Biochemist: The target is cell division protein SepF from the TACK group: MKASPLNELSDVDYVKEEVSTGNIVILKITPLARKSFDDTKKAIHELSEFVAGIDGDIARLGEERIVVAPSGVKIWREKAGRGSG

The starting binder is: DEDYESVDLYMSKEIYKENKDNIFKKSSKGGKIKEIKKKDKTYIFIILSDKDKDYYPIIFPETKDKVTIRLFVPKSPKTYKKIYKKFKKFVKEQ

This is the structural model for those sequences.
Amino acid sequence: MKASPLNELSDVDYVKEEVSTGNIVILKITPLARKSFDDTKKAIHELSEFVAGIDGDIARLGEERIVVAPSGVKIWREKAGRGSG
Amino acid sequence: DEDYESVDLYMSKEIYKENKDNIFKKSSKGGKIKEIKKKDKTYIFIILSDKDKDYYPIIFPETKDKVTIRLFVPKSPKTYKKIYKKFKKFVKEQ
């Protein structure tokens, strides 16, 4: 399991490589999102296609992060309580 | 901020065994792993990186048929001691 920042669109290649070896990657998307909304969308789309191809998963973890899961690992977001609770 | 954000990762025991070394070994290159065993359950606390003070406590709840890993991230920077104290309290309450 590894935490990594997404600083540039090309960082997706590193994330794919780590996930291909069976790592769970927690990716902080905020650095790229501040620079380019379009590149952030491209990065997430590429990772989504990648995990679909390996039977992995991808999900948001809060406002600043996504989780990229390897083959055979599924992500379920817990229903954290309703807003005013 | 006090709140944490979390996701649950689910895998079979077979997939967990195949990935266990990758999940925990690479964390120890950039962080630390602590375990608490209570009533036949193992609760694992992992620190992935200290650079951005991103501490990811992982809780292994019941694993009879599946392995569940819950990842937490604090909404604001927190110290190792504060996060680990919260993890120990959580385990104590189980």
């Amino acid at each position: 399991m590894k935490a990594s920042p997404l600083n540039e669109l090309s960082d997706v290649d590193y994330v794919k490589e780590e996930v291909s070896t069976g790592n769970i990657v927690i990716l902080k998307i905020t650095p790229l999102a501040r620079k380019s909304f379009d590149d952030t969308k491209k990065a997430i789309h590429e990772l989504s296609e990648f995990v679909a191809g390996i039977d992995g998963d991808i999900a948001r973890l809060g406002e600043e992060r996504i989780v990229v899961a390897p083959s055979g690992v599924k992500i379920w977001r817990e229903k954290a309580g309703r807003g005013s609770g | 901020d006090e709140d944490y954000e979390s996701v649950d990762l689910y895998m079979s025991k077979e997939i967990y065994k195949e990935n266990k070394d990758n999940i925990f070994k690479k964390s120890s290159k950039g962080g630390k792993i602590k375990e608490i065993k209570k009533k036949d359950k193992t609760y694992i606390f992992i620190i992935l990186s200290d650079k951005d003070k991103d501490y990811y406590p992982i809780i292994f709840p019941e694993t009879k048929d599946k392995v569940t890993i819950r990842l937490f991230v604090p909404k604001s920077p927190k110290t190792y001691k504060k996060i680990y104290k919260k993890f120990k309290k959580f385990v104590k309450e189980q």

Structural biologist: Every structure and binding outcome here is computed, not measured.

Biochemist: Does Leu9Gln improve the binder?

Structural biologist: It appears not; predicted binding is far worse. Leu9, on the binder's first strand, packs against target Ile24, Val73 and Ile75. Glutamine yields no reliable pose, probably because its polar amide suits that greasy patch poorly.

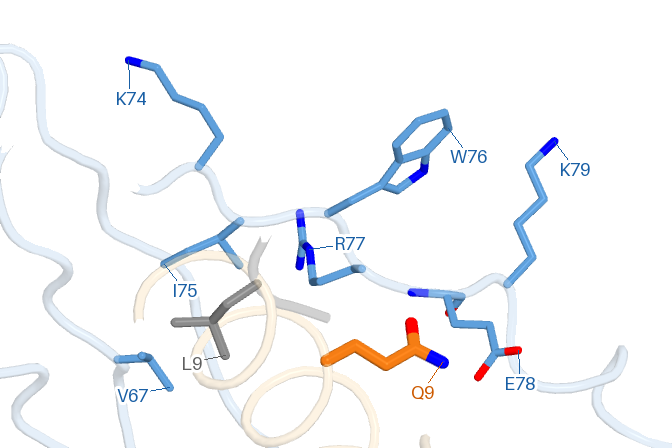
Leu9Gln near target Val67 and Ile75, with the old side chain gray, the new one orange and target residues blue. The close-ups each come from a single predicted structure, whose polar contacts are dashed; the text follows the consensus of the predictions, so the two can differ.

Biochemist: How does Tyr10Glu change binding?

Structural biologist: It boosts predicted binding. This first-strand position keeps its backbone hydrogen bond to target Lys74 but, in this model, stops packing on Trp76. A negative charge near that lysine may help, although no salt bridge appears. Glu10 carries forward.

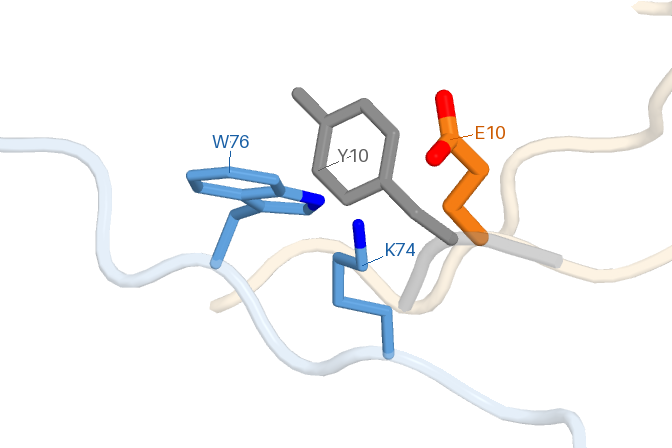
Tyr10Glu with target Lys74 and Trp76.

Biochemist: Is Lys26Asp/Thr79Leu worth synthesizing for tighter binding?

Structural biologist: Likely so; it is predicted to bind better. Both are binder loop positions. Lys26 only grazes target Lys2, whereas aspartate rests against it, perhaps easing repulsion. Neither residue at 79 makes lasting target contact. Both mutations carry forward, and I can't divide the credit.

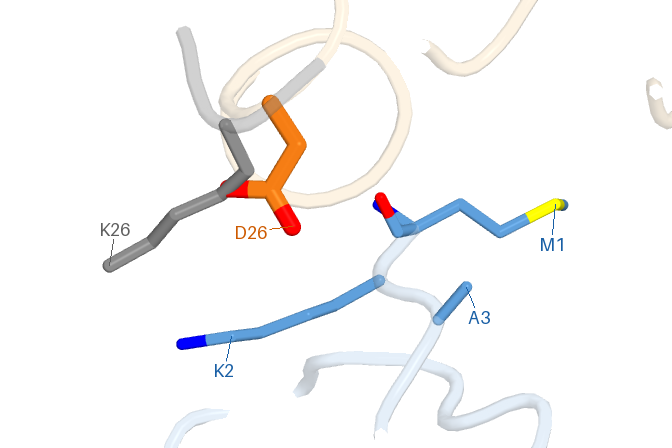
Lys26Asp with target Met1, Lys2 and Ala3.

Biochemist: True or false: Ile23Lys and the best design so far bind about equally?

Structural biologist: False; the mutant is predicted to bind worse. Ile23, in the binder's first helix, forms a backbone hydrogen bond with target Met1. Lysine loses it and merely brushes target Lys2, and the pose shifts. Replacing a hydrophobic side chain with a charged one may unsettle this helix.

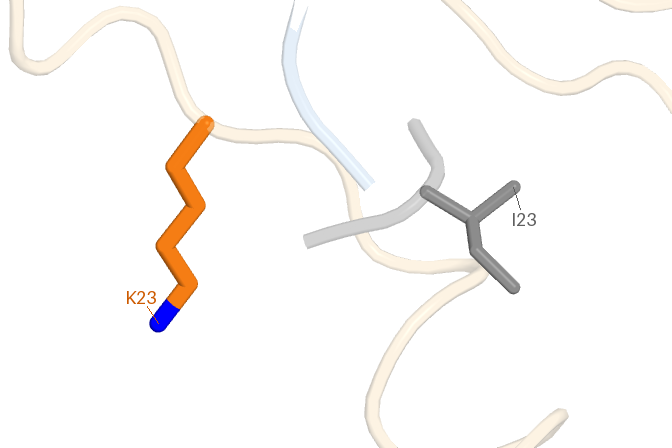
Ile23Lys, with no target residue close enough to draw.

Biochemist: Does Asp50Met make the binder less sticky?

Structural biologist: Yes, less sticky in the prediction. Asp50, on the binder's third strand, sits against target Ala3, while methionine finds no stable contact. The short, polar side chain may fit this spot better.

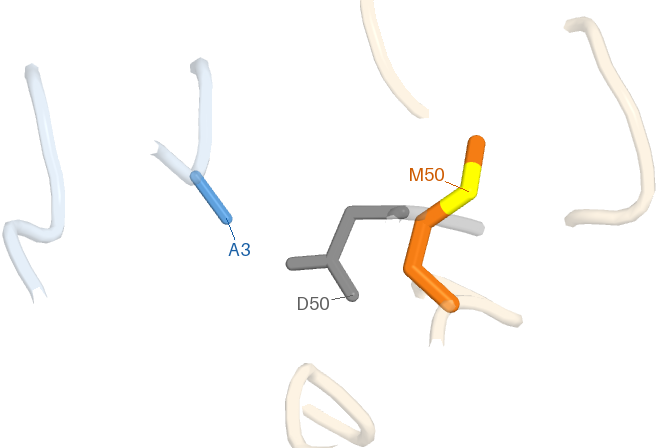
Asp50Met with target Ala3.

Biochemist: Is Glu10Pro an improvement?

Structural biologist: It appears not; predicted binding falls sharply, with no dependable pose. In the best design so far, binder Glu10 bonds to the backbone of target Lys74 and now also touches Trp76. Proline lacks an amide hydrogen and distorts strands, so it probably breaks that pairing.

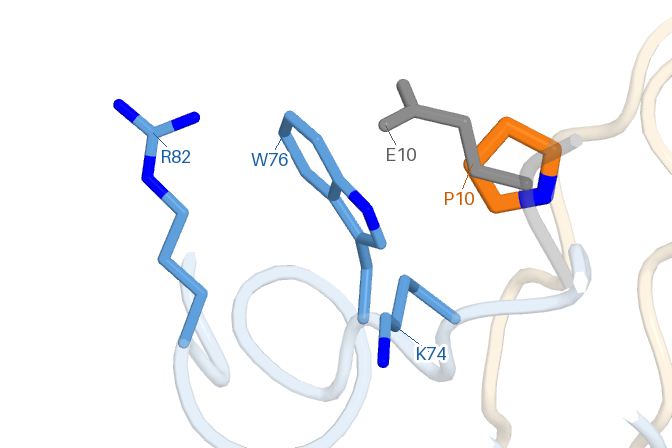
Glu10Pro with target Lys74 and Trp76.

Biochemist: What does Leu48Trp/Tyr55Trp do to binding?

Structural biologist: It erodes predicted binding. On the binder's third strand, position 48 trades target Met1 for Ala3. On the fourth, Tyr55 lies against target Ala3, Ile26 and Arg65, and tryptophan holds none of them. The larger rings may fit poorly, but either mutation could be responsible.

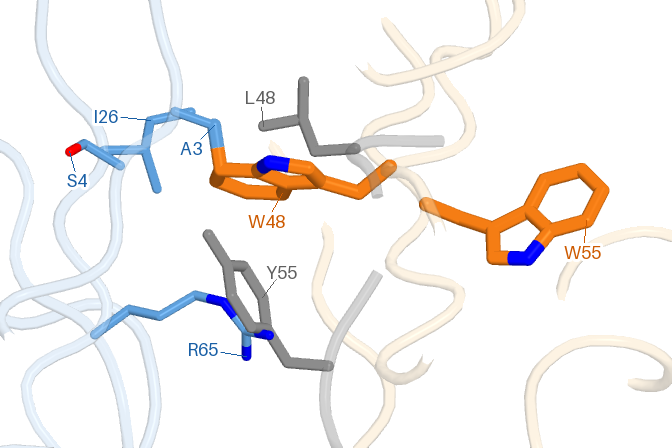
Leu48Trp/Tyr55Trp with target Ala3, Ile26 and Arg65.

Biochemist: Would Val7Phe be worth making?

Structural biologist: No, it is predicted to bind worse. Val7, on the binder's first strand, packs against target Leu61 and Ile75. Phenylalanine keeps both and adds Val67, but binder Leu71 loses target Leu61, suggesting that the ring crowds its neighbor.

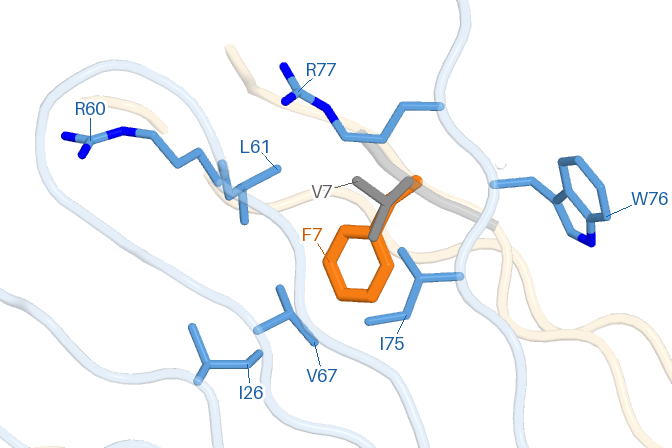
Val7Phe with target Leu61, Val67 and Ile75.

Biochemist: Suppose I claim that Ile23Glu binds about as well as the best design so far. True or false?

Structural biologist: False; predicted binding weakens. Glutamate keeps the backbone bond to target Met1, adds one to Ala3 and forms a salt bridge with Lys2. Yet the pose shifts and, as with lysine, binder Val7 loses target Ile75 and binder Asn22 loses its backbone bond to Met1. Both charges fare worse, so isoleucine may help seat the helix.

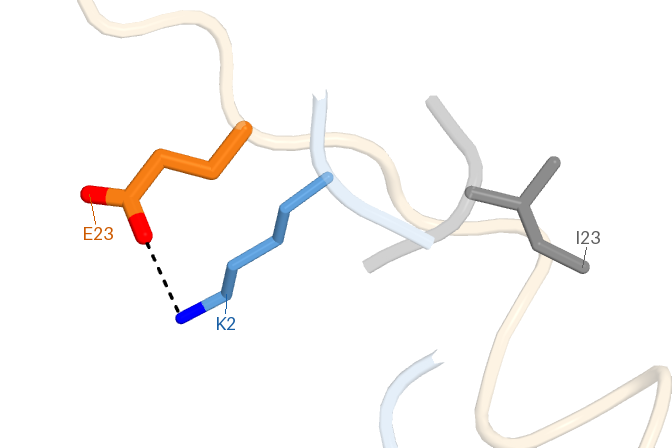
Ile23Glu with target Lys2.

Biochemist: With Leu9Ser, does the binder become less sticky?

Structural biologist: Yes, far less by prediction, and no convincing pose emerges. Serine is small and polar, and presumably cannot cover target Ile24, Val73 and Ile75 as leucine does.

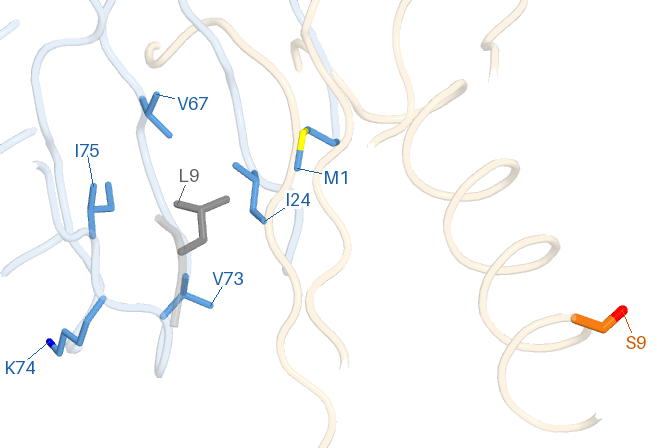
Leu9Ser with target Ile24, Val73 and Ile75.

Biochemist: Is the binder improved by Met11Gln?

Structural biologist: It appears not; modelled binding is much worse. Met11, on the binder's first strand, rests on target Val73, and with glutamine the pose becomes uncertain. The two are similar in size, so polarity is the likely problem.

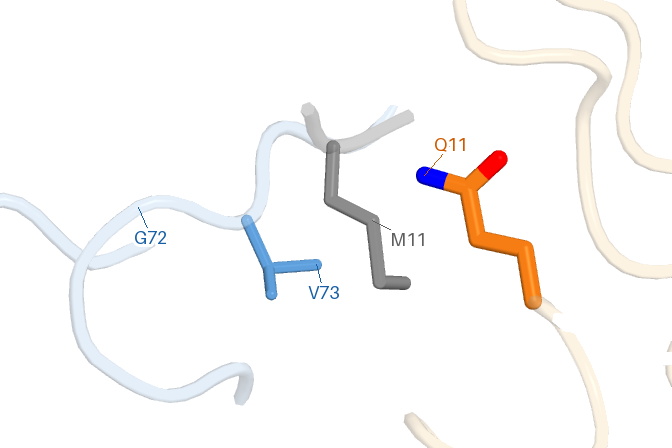
Met11Gln with target Gly72 and Val73.

Biochemist: How does Leu71Tyr affect binding?

Structural biologist: It weakens predicted binding. Leu71, on the binder's fifth strand, packs against target Ile26 and Leu61. Tyrosine keeps both and reaches Met1, but the pose moves and binder Asn22 loses its hydrogen bonds to target Met1 and Thr21. The extra bulk may push the binder out of place.

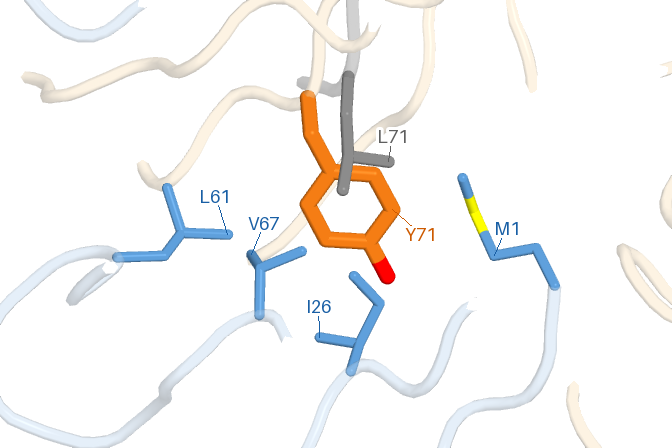
Leu71Tyr with target Met1, Ile26 and Leu61.

Biochemist: Should I synthesize Leu9Ser/Asn22Met if I want tighter binding?

Structural biologist: No, it is expected to bind far worse, and it has no trustworthy pose. Besides removing Leu9's hydrophobic packing, it replaces Asn22 in the binder's first helix, which bonds to the backbone of target Met1 and Thr21. Leu9Ser alone is already this damaging, so the effect of Asn22Met remains unknown.

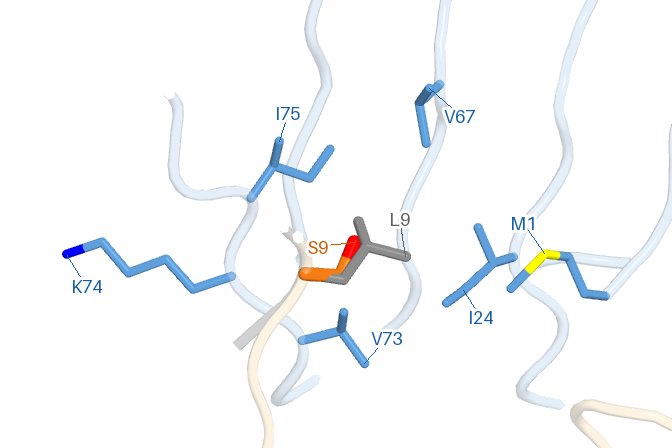
Leu9Ser with target Ile24, Val73 and Ile75.

Biochemist: True or false: Leu9Trp roughly matches the best design so far?

Structural biologist: False; it is predicted to bind far worse, with no clear pose. Tryptophan is hydrophobic but probably too large for leucine's place against target Ile24, Val73 and Ile75. Taken with glutamine and serine, this suggests that both size and greasiness matter here.

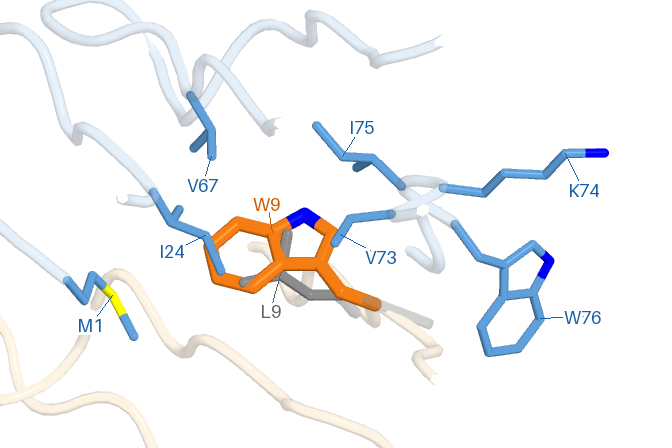
Leu9Trp with target Ile24, Val73 and Ile75.

Biochemist: Is the binder less sticky with Tyr55Asn?

Structural biologist: Yes, predicted binding drops. Asparagine gives up the tyrosine's packing against target Ala3, Ile26 and Arg65. Tryptophan also loses those contacts in the earlier double mutant, so tyrosine's particular shape seems to suit this surface.

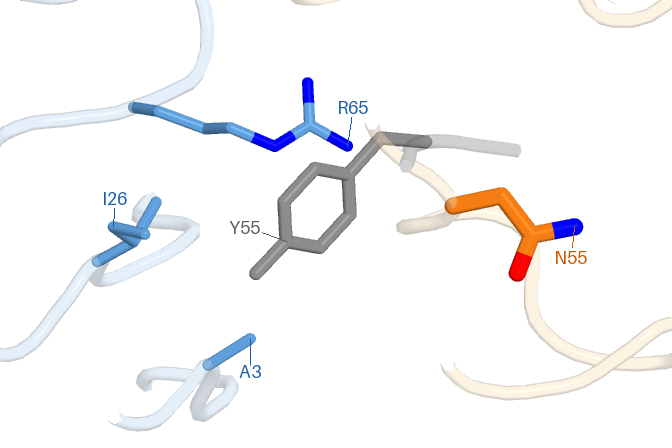
Tyr55Asn with target Ala3, Ile26 and Arg65.

Biochemist: Does Asn19Tyr improve the binder?

Structural biologist: It appears so; predicted binding strengthens. Asn19, in the binder's first helix, touches only target Gly22. Tyrosine keeps that contact, extends across target Pro70, Ser71 and Val73, and hydrogen-bonds to the Ser71 backbone. A ring with a polar tip seems well matched to this loop. Tyr19 carries forward, although binder Asp26 no longer rests on target Lys2.

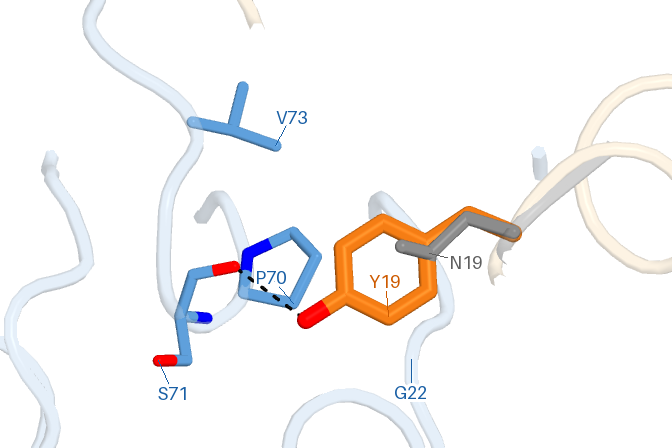
Asn19Tyr with target Gly22, Pro70, Ser71 and Val73.

Biochemist: How does Glu10His change binding?

Structural biologist: It erodes predicted binding. Histidine keeps both the backbone bond to target Lys74 and the packing on Trp76, so the contacts don't explain the loss. Glutamate also outperforms tyrosine here, which hints that negative charge is useful.

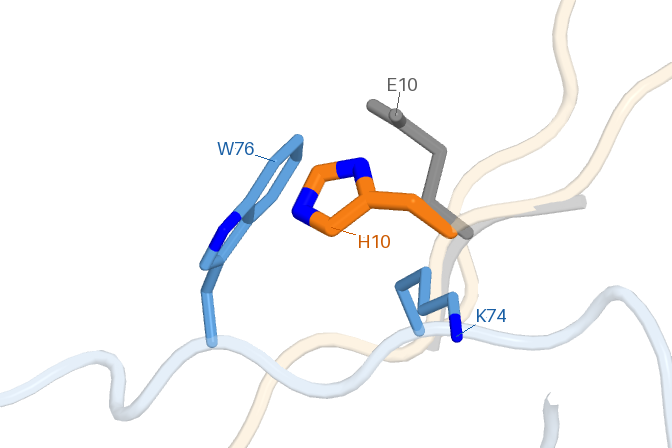
Glu10His with target Lys74 and Trp76.

Biochemist: Is Ser6Arg/Ile69Lys worth synthesizing?

Structural biologist: No, predicted binding is far worse, and the pose is unreliable. Ser6, on the binder's first strand, hydrogen-bonds to target Glu78, while Ile69, on the fifth, packs against target Met1. Both become long and positively charged. Lysine may suit that hydrophobic contact poorly, but the two effects can't be separated.

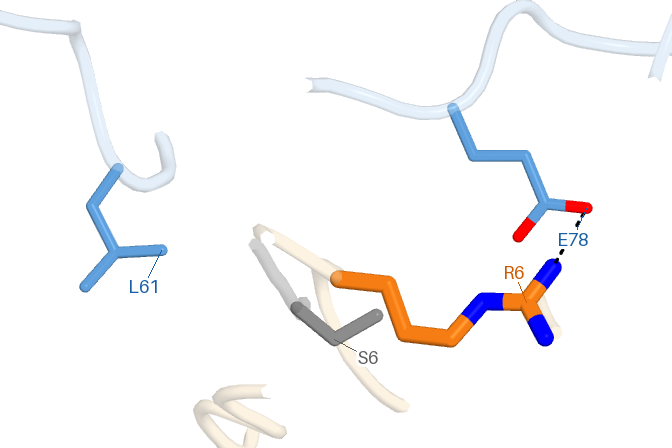
Ser6Arg with target Leu61 and Glu78.

Biochemist: Which design comes out best overall?

Structural biologist: The one carrying Tyr10Glu/Asn19Tyr/Lys26Asp/Thr79Leu, which has a confidently modelled interface and is predicted to bind far better than the start: DEDYESVDLEMSKEIYKEYKDNIFKDSSKGGKIKEIKKKDKTYIFIILSDKDKDYYPIIFPETKDKVTIRLFVPKSPKLYKKIYKKFKKFVKEQ

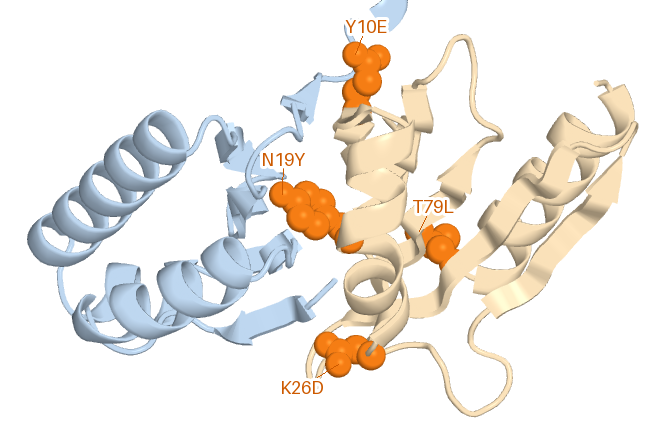
The final complex, with the target pale blue, the binder pale orange and side chains that differ from the start as orange spheres.

Biochemist: What does this target want from a binder?

Structural biologist: The predictions favor a strand that pairs through binder Asp8 and Glu10 with the backbone of target Trp76 and Lys74. Around that pairing, they favor moderately sized hydrophobic side chains, binder Val7, Leu9, Met11 and Leu71, covering target Ile24, Ile26, Leu61, Val73 and Ile75.

In the binder's helix, they favor Tyr19 against the target's Pro70 to Val73 loop, with Asn22 and Ile23 holding the backbone of target Met1. Elsewhere, binder Tyr55 suits target Ala3, Ile26 and Arg65, and binder Asp50 suits Ala3. Glutamate is the best residue tried at binder position 10.

They disfavor polar residues at binder positions 9 and 11, proline at 10, either charge at 23, and bulky rings at 7, 9 and 71, even where a ring adds contacts.